The target was the DUF192 domain-containing protein from Chloroflexaceae bacterium.

Target sequence: MPVPSLRSSPVPTSVPTPTLAPTPAVPNVLPVIPITIGDHTLQAEVVSTFATRAQGLMYREELAADQGMLFVFADDQLRNFWMRNTRIPLSIAYLDADQRIINILDMEPFDESLYPSAAPARYALEVNQGWFAERGIVAGDLVELILPDDLVIE

Starting binder: ESMEERARKIIEKILEDNGNTEVLKKLSKKELIAIFDIAFELFKKKEPKELEKILEAVYKNLGIDGSQ

Computed backbone of the complex, before any changes:
């Protein structure tokens, strides 16, 4: 079976060019990439537009043990995150443009206070709370990632 | 009037005024959060550019870059 429904037609006439459906502001399926930090690998959903970053992990019931979310920004700025509508206890690592960890914070469910980056950040990586500490991952560590070629970044 | 009703009126005024978000600068955190909740639910269902501008302005006035 092909992955999309593009080729499931039983009609043997011409093959139509599929018409792209409008993409919703927060798509049902996000890109997923592997992220490697030292000997440790996780699978991260990628959020790179205002809409997808604003939703983040809100309302999620769980995050699998080796899953995370990578926030991608178009520029380097001091960042603040919050935990409104977020029930999963998380840790966040802010990354600079060279993909090095600036600082790591533990974030409490539903906390509306701001969790700041210590320096201008290009990325933020969210994982289950404790995931970094359990693996000895600290500020300065390199986070190896390759973004999809066709990623829209806002 | 309730916070929700007030927030809906502010959203409607911004939309009627071509996305002018200047009113947000004078609002409390509680009012900004109420506007975020309503505007984000509407934005998820539709992609009007004015709603996105409201959400971006709310984030700016709250000092937030990401929600998780």
């Amino acid at each position: 079976m092909p992955v999309p429904s593009l080729r499931s037609s039983p009609v043997p006439t011409s093959v139509p060019t599929p018409t792209l459906a409008p993409t919703p502001a927060v798509p049902n399926v996000l890109p997923v990439i592997p992220i490697t930090i030292g000997d440790h690998t996780l699978q991260a959903e990628v959020v790179s537009t205002f809409a997808t970053r604003a939703q983040g992990l809100m309302y999620r019931e769980e995050l699998a043990a080796d899953q995370g979310m990578l926030f991608v920004f178009a520029d380097d700025q001091l960042r603040n995150f919050w935990m409104r509508n977020t029930r999963i206890p998380l840790s966040i690592a802010y990354l600079d443009a060279d993909q090095r960890i600036i600082n790591i914070l533990d974030m409490e469910p539903f906390d509306e206070s701001l969790y700041p980056s210590a320096a201008p950040a290009r990325y933020a990586l969210e994982v289950n709370q404790g995931w970094f500490a359990e693996r000895g991952i600290v500020a300065g560590d390199l986070v190896e990632l390759i973004l999809p070629d066709d990623l829209v970044i806002e | 009037e309730s916070m929700e009703e007030r927030a809906r009126k502010i959203i409607e005024k911004i939309l009627e005024d071509n996305g002018n978000t200047e009113v947000l600068k004078k609002l409390s955190k509680k009012e900004l959060i109420a506007i975020f909740d309503i505007a984000f639910e509407l934005f998820k269902k539709k992609e009007p550019k004015e709603l996105e501008k409201i959400l971006e302005a709310v984030y700016k006035n709250l000092g937030i870059d990401g929600s998780q």

All structures and binding outcomes here are computational predictions, and none has been measured.

## Step 1: positions 33 and 67

Ile33→Val + Ser67→Gly was predicted to improve binding and became the running best. In the binder's third helix, Val33 preserved isoleucine's contacts with target Trp82 and Arg84. In the tail, Gly67 only grazed the target, giving up serine's hydrogen bonds to target Arg53, Ala54 and Trp82. A more flexible tail may have settled more easily, but neither edit was tested alone.

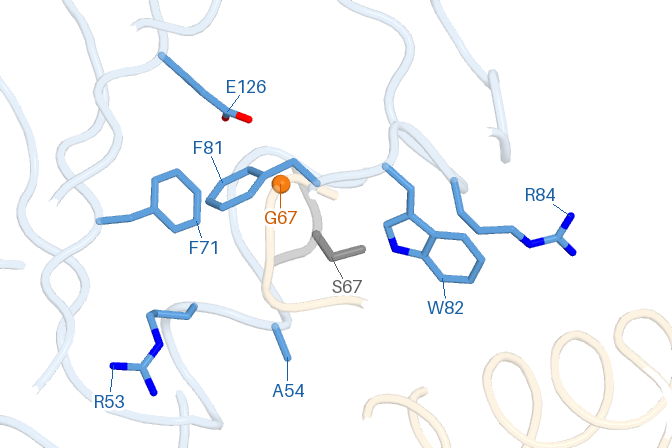
Ser67→Gly near target Arg53, Ala54 and Trp82, with the old residue in gray, the new in orange and target residues in blue. These views use one predicted model apiece and draw its polar contacts as dashes; the text goes by what most predictions agree on, which may be fewer bonds.

## Step 2: position 68

Gln68→Asn ranked better and was kept. The terminal glutamine had hydrogen-bonded to target Leu57, Met58, Trp82 and Thr86, whereas the shorter asparagine only brushed target Phe71 and Phe81. Binder Tyr59 gained contact with target Trp82, but given the losses, the contacts did not readily explain the improvement.

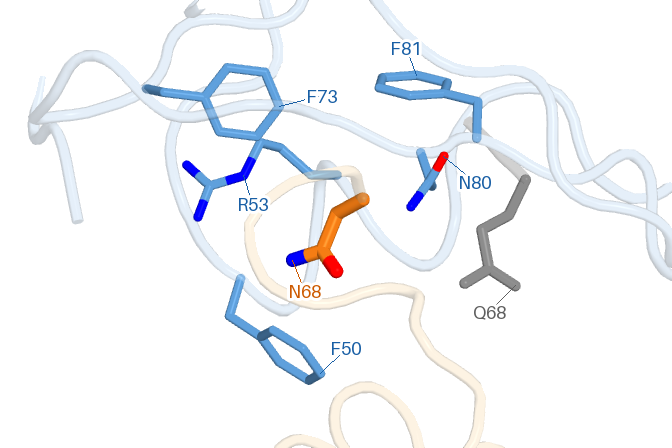
Gln68→Asn near target Arg53 and Phe81, with the old binder overlaid on the new pose.

## Step 3: positions 43 and 67

Phe43→Ser + Gly67→Val was predicted to impair binding and was dropped. In the third helix, Phe43 had covered target Ala25 and Ala51, which the small, polar serine left behind. Val67 found new contacts with target Ala54, Met58 and Trp82. Either these failed to make up for the missing ring, or valine itself constrained the tail unfavorably.

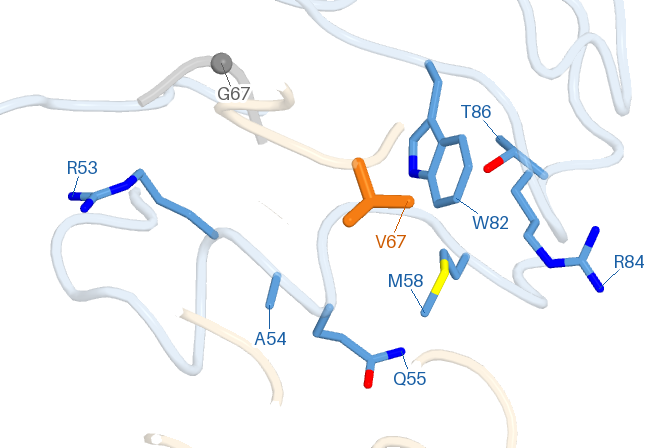
Gly67→Val near target Ala54, Met58 and Trp82, with the old binder overlaid on the new pose.

## Step 4: positions 59 and 68

With Tyr59→Trp + Asn68→Leu, the modelled interface deteriorated, and the running best stood. Tyr59, in the fourth helix, had spanned target Phe50, Ala54 and Trp82; tryptophan reached only Phe50. Leu68 formed backbone hydrogen bonds with target Arg84 and Asn85, but the binder shifted and its Phe36 left target Met58 and Trp82. The larger ring or the relocated tail could have caused the move.

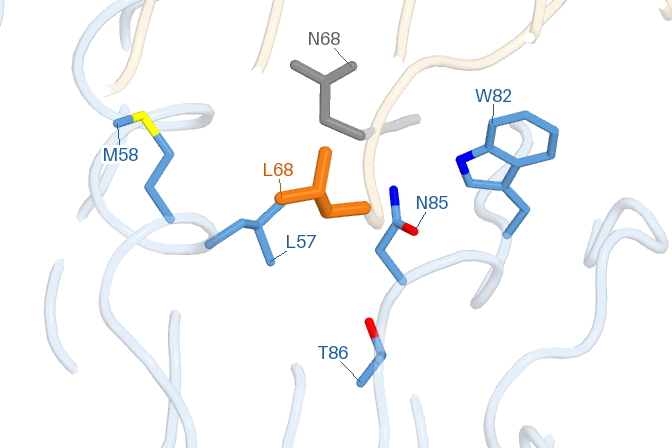
Asn68→Leu near target Trp82 and Asn85, with the old binder overlaid on the new pose.

## Step 5: positions 47 and 67

Glu47→Leu + Gly67→His ranked far worse and was discarded. Loop residue Glu47 had rested against target Pro24 and Ala25 and hydrogen-bonded to the Ala25 backbone. Leucine, whose side chain cannot form that bond, lost contact. His67 engaged target Ala54, Met58, Trp82 and Arg84 in a shifted pose, so added tail contacts again accompanied a poorer design.

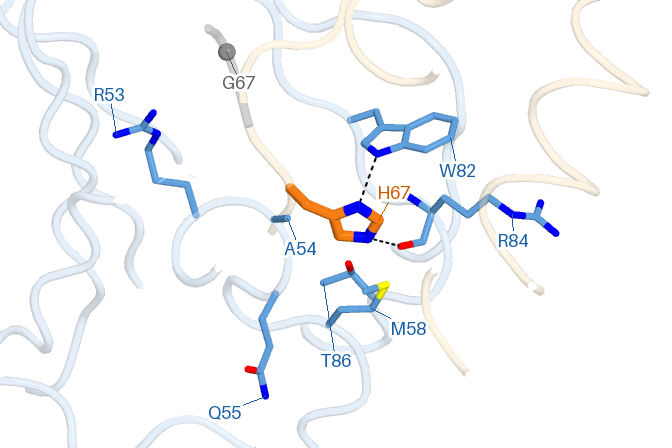
Gly67→His near target Met58, Trp82 and Arg84, with the old binder overlaid on the new pose.

## Step 6: positions 52 and 66

Glu52→Ser + Gly66→Ala was predicted to diminish binding and was not kept. Serine removed a fourth-helix negative charge near target Glu154, while Ala66 reached target Arg53, Phe71 and Phe81 from a previously unengaged tail position. Both changes looked favorable locally, but binder Lys44 lost its hold on target Val26 and Gln55, which may have outweighed them.

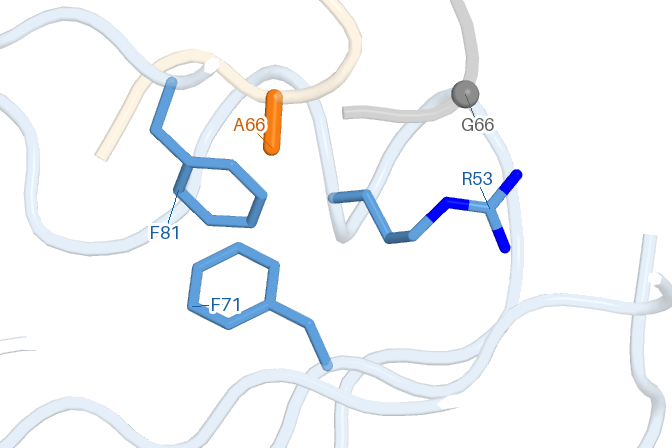
Gly66→Ala near target Arg53, Phe71 and Phe81, with the old binder overlaid on the new pose.

## Step 7: position 36

Phe36→Ile was predicted to be harmful and was set aside. The third-helix ring had lain against target Met58 and Trp82, and isoleucine retained only Trp82. The pose moved, costing neighboring binder residues their contacts with target Ala54 and Asn85. This suggested that the site needed the ring's reach and shape as well as its hydrophobicity.

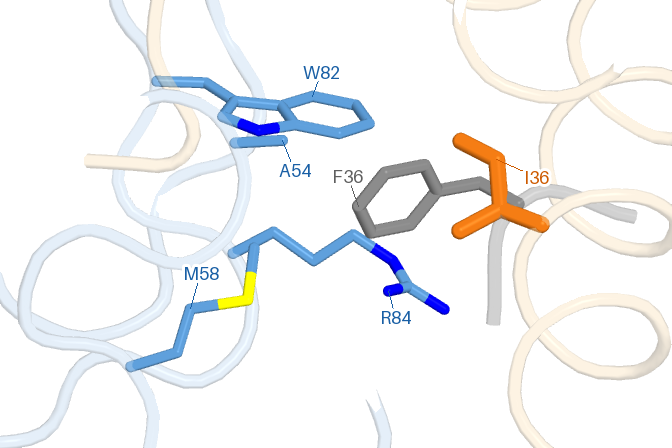
Phe36→Ile beside target Met58 and Trp82.

## Step 8: positions 29 and 37

Lys29→Glu + Asp37→Glu ranked far worse and was rejected. In the third helix, Lys29 had hydrogen-bonded to the backbone of target Glu112, while Asp37 had formed a salt bridge with target Arg84 and a hydrogen bond with Asn85. The variant could not be placed reliably. Repulsion from Glu112 and an overlong acid at position 37 were both plausible causes.

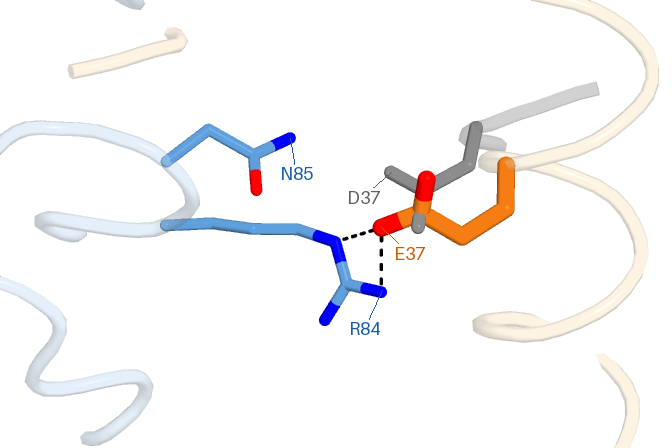
Asp37→Glu with target Arg84 and Asn85.

## Step 9: position 59

Tyr59→Phe was predicted to boost binding and was carried forward. Without its hydroxyl, the ring still met target Phe50, Ala54 and Trp82. Binder Glu52 gained contact with target Phe50, binder Asp65 recovered a salt bridge to target Arg79, and binder Gly67 hydrogen-bonded to Trp82. A plain aromatic ring probably suited this largely nonpolar patch better.

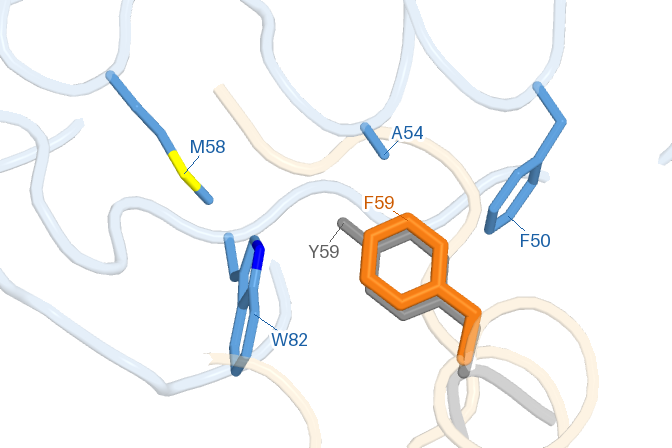
Tyr59→Phe among target Phe50, Ala54 and Trp82.

## Step 10: positions 59 and 62

Phe59→Leu + Leu62→Trp was predicted to impair binding severely, leaving the running best unchanged. Both original residues had touched target Trp82, Phe59 from the fourth helix and Leu62 from the following loop. No dependable pose emerged for the variant. Shrinking one side chain while enlarging the other may have spoiled their fit around Trp82.

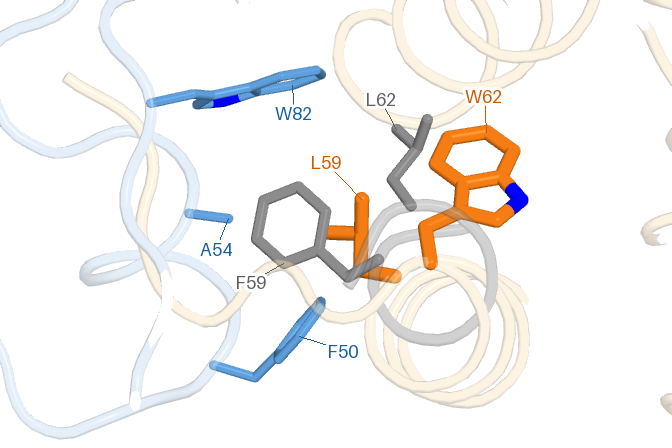
Phe59→Leu + Leu62→Trp with target Phe50, Ala54 and Trp82.

## Step 11: positions 43 and 55

After Phe43→Thr + Leu55→Glu, the modelled interface deteriorated sharply, and both edits were dropped. Thr43 lost target Ala51 and scarcely reached Ala25. In the fourth helix, Glu55 stayed against target Phe50, putting a charge where leucine had offered a nonpolar surface. Both edits plausibly weakened hydrophobic packing, though their shares could not be separated.

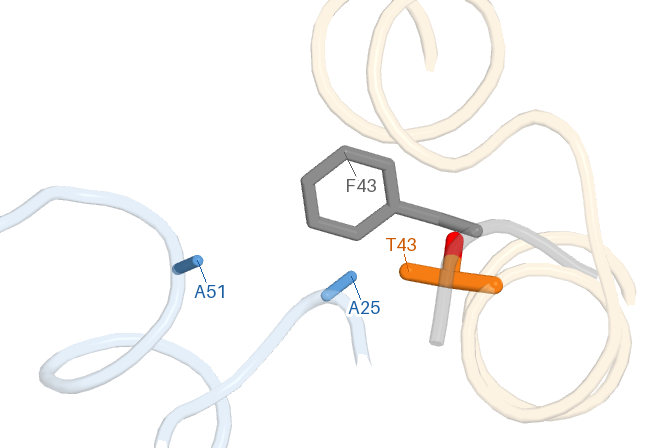
Phe43→Thr beside target Ala25 and Ala51.

## Step 12: position 62

Leu62→Ala ranked worse and was not retained. Leucine had leaned on target Trp82, whereas alanine only skimmed target Leu114. Binder Phe59 also lost Trp82, suggesting that the longer side chain supported the surrounding hydrophobic cluster.

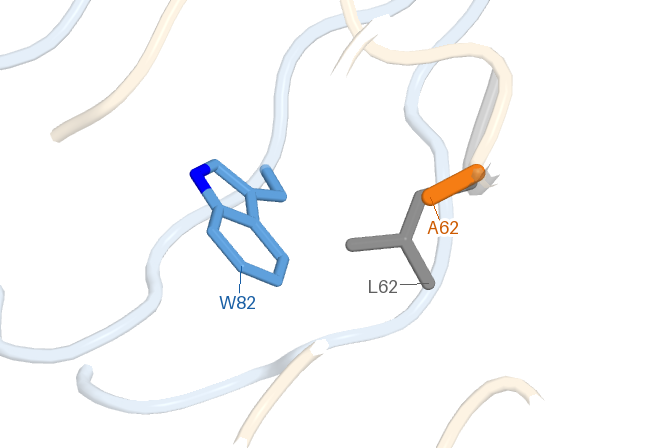
Leu62→Ala beside target Trp82.

## Step 13: positions 19 and 65

Gly19→Ala + Asp65→Asn was predicted to improve binding greatly and became the running best. In the tail, Asn65 gave up aspartate's salt bridge to target Arg79 and contact with Phe73. It instead hydrogen-bonded to target Gln77, Arg79 and the Leu78 backbone, keeping the backbone pairing with Asn80. Binder Gly67 and Asn68 gained backbone pairings with target Trp82 and Arg53, respectively.

An amide can both donate and accept hydrogen bonds, which may have suited this target loop. Binder loop position 19 had no lasting target contact before or after, but alanine could have contributed through the fold.

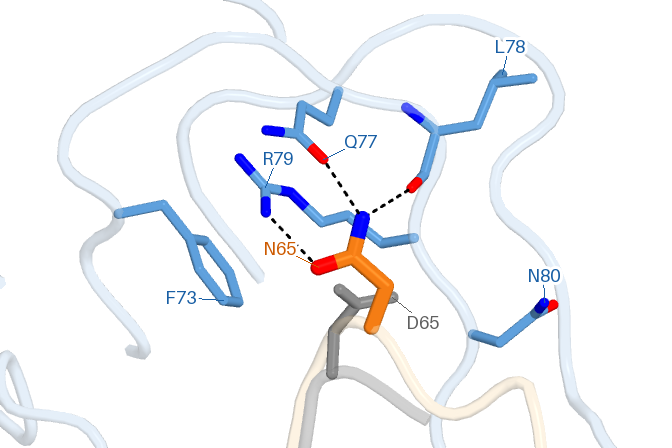
Asp65→Asn alongside target Gln77, Leu78, Arg79 and Asn80.

## Step 14: positions 47 and 64

Glu47→Pro + Ile64→Val was predicted to diminish binding and was discarded. Pro47 still touched target Ala25 but lost the hydrogen bond to it and the contact with Pro24. In the tail, Val64 met target Trp82 as isoleucine had, so the more visible damage lay at position 47.

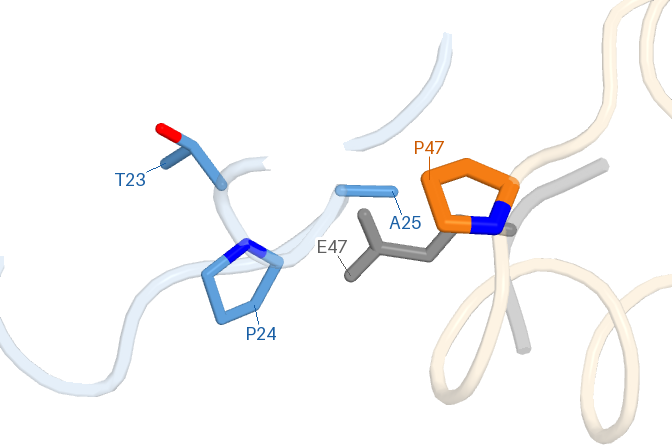
Glu47→Pro near target Thr23, Pro24 and Ala25.

## Step 15: positions 57 and 64

Ala57→Gly + Ile64→Val ranked worse, so the running best stayed. Position 57 made no lasting target contact with either residue, and Val64 kept target Trp82, although binder Phe40 lost target Val26. Glycine may have destabilized the fourth helix, which contacts alone could not show.

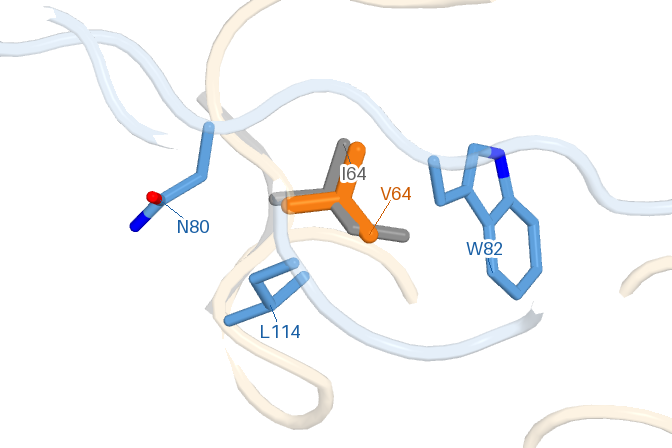
Ile64→Val near target Asn80, Trp82 and Leu114.

## Step 16: position 29

Lys29→Tyr was predicted to be harmful and was dropped. Tyrosine still touched target Glu112 and hydrogen-bonded to it, but lysine's bond to that residue's backbone disappeared. Binder Val33 also lost contact with Glu112. A flexible, positive side chain appeared to suit this acidic spot better.

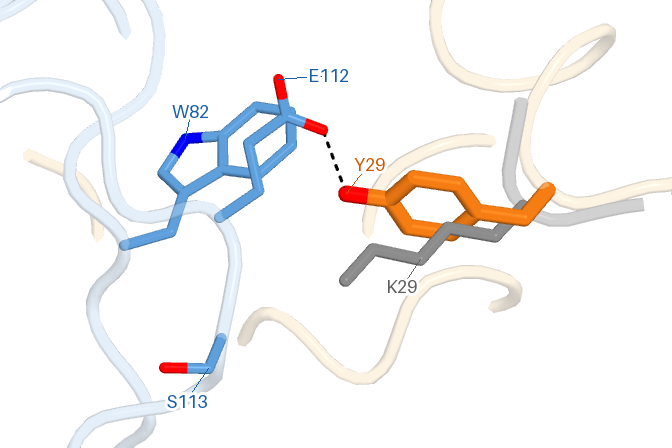
Lys29→Tyr beside target Glu112 and Ser113.

## Step 17: positions 14 and 64

Ile14→Met + Ile64→Val was predicted to be harmless, ranking about the same, and was not adopted. Position 14, in the first helix, remained out of steady contact, and Val64 again held target Trp82. Binder Phe40 lost target Val26 here too, suggesting that the setbacks in steps 14 and 15 owed more to proline and glycine than to valine or that lost contact.

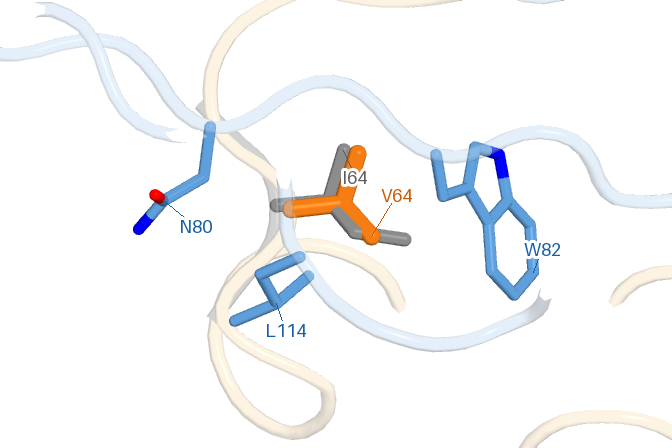
Ile64→Val with target Asn80, Trp82 and Leu114.

## Step 18: position 47

With Glu47→Pro alone, the modelled interface deteriorated, and the edit was rejected. Proline held neither target Pro24 nor Ala25, and binder Asn68 lost its hydrogen bond to target Leu57. Together with the leucine variant, this pointed to a need for a side chain that could bond to the Ala25 backbone.

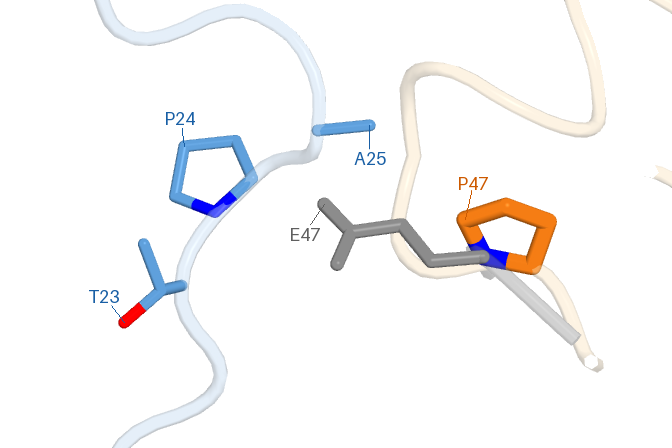
Glu47→Pro beside target Pro24 and Ala25.

## Step 19: positions 27 and 56

Leu27→Lys + Glu56→Lys ranked far worse and was not kept. Loop residue Leu27 had made no regular target contact, while Glu56, in the fourth helix, had lain against target Phe50. The variant's placement was too uncertain for contacts to explain the result. Replacing a hydrophobic residue with a charge might have disturbed the fold, or the charge reversal might have mattered.

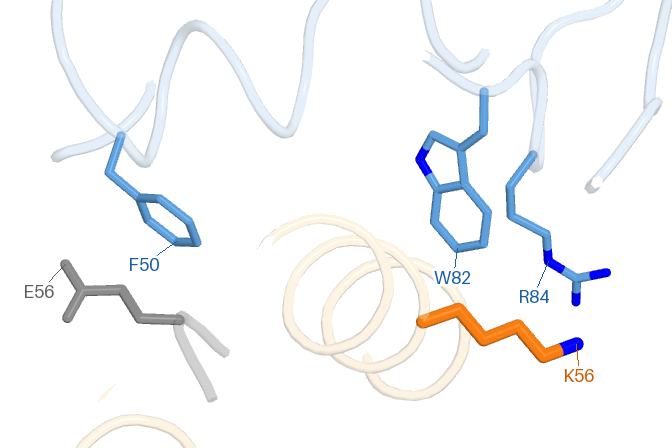
Glu56→Lys with target Phe50, Trp82 and Arg84, the variant overlaid on the earlier design's pose.

## The best design

The design from step 13 was the best overall and ranked far better than the start. It carried Gly19→Ala + Ile33→Val + Tyr59→Phe + Asp65→Asn + Ser67→Gly + Gln68→Asn.

Final binder: ESMEERARKIIEKILEDNANTEVLKKLSKKELVAIFDIAFELFKKKEPKELEKILEAVFKNLGINGGN

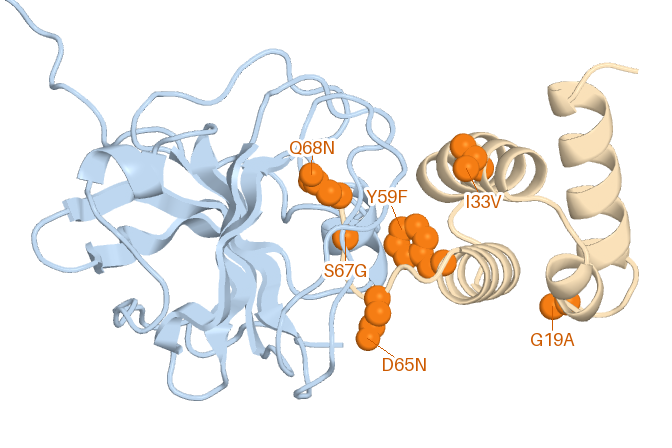
The final complex, with the target pale blue, the binder pale orange and side chains that differ from the start as orange spheres.

## What the target wants from a binder

The predictions favored a closely fitted hydrophobic face. Binder Phe36, Phe59 and Leu62 gathered around target Trp82, joined by Val33 and Ile64, where valine also seemed tolerated. Binder Leu55 and Phe59 covered target Phe50, and binder Phe43 covered target Ala25 and Ala51. Single edits supported phenylalanine at 36 and 59 and leucine at 62; the evidence at 43 and 55 came from paired edits.

Around that face, the predictions favored polar anchors: Lys29 at target Glu112, Asp37 at target Arg84 and Glu47 at the backbone of target Ala25. The preferred tail had Asn65 hydrogen-bonding along target Gln77 to Asn80, glycines at 66 and 67, and asparagine at 68, though only the last was tested alone.

The changes to avoid, by these predictions, were shrinking or charging the main hydrophobic contacts, replacing the polar anchors, and enlarging the tail glycines, even when that added contacts.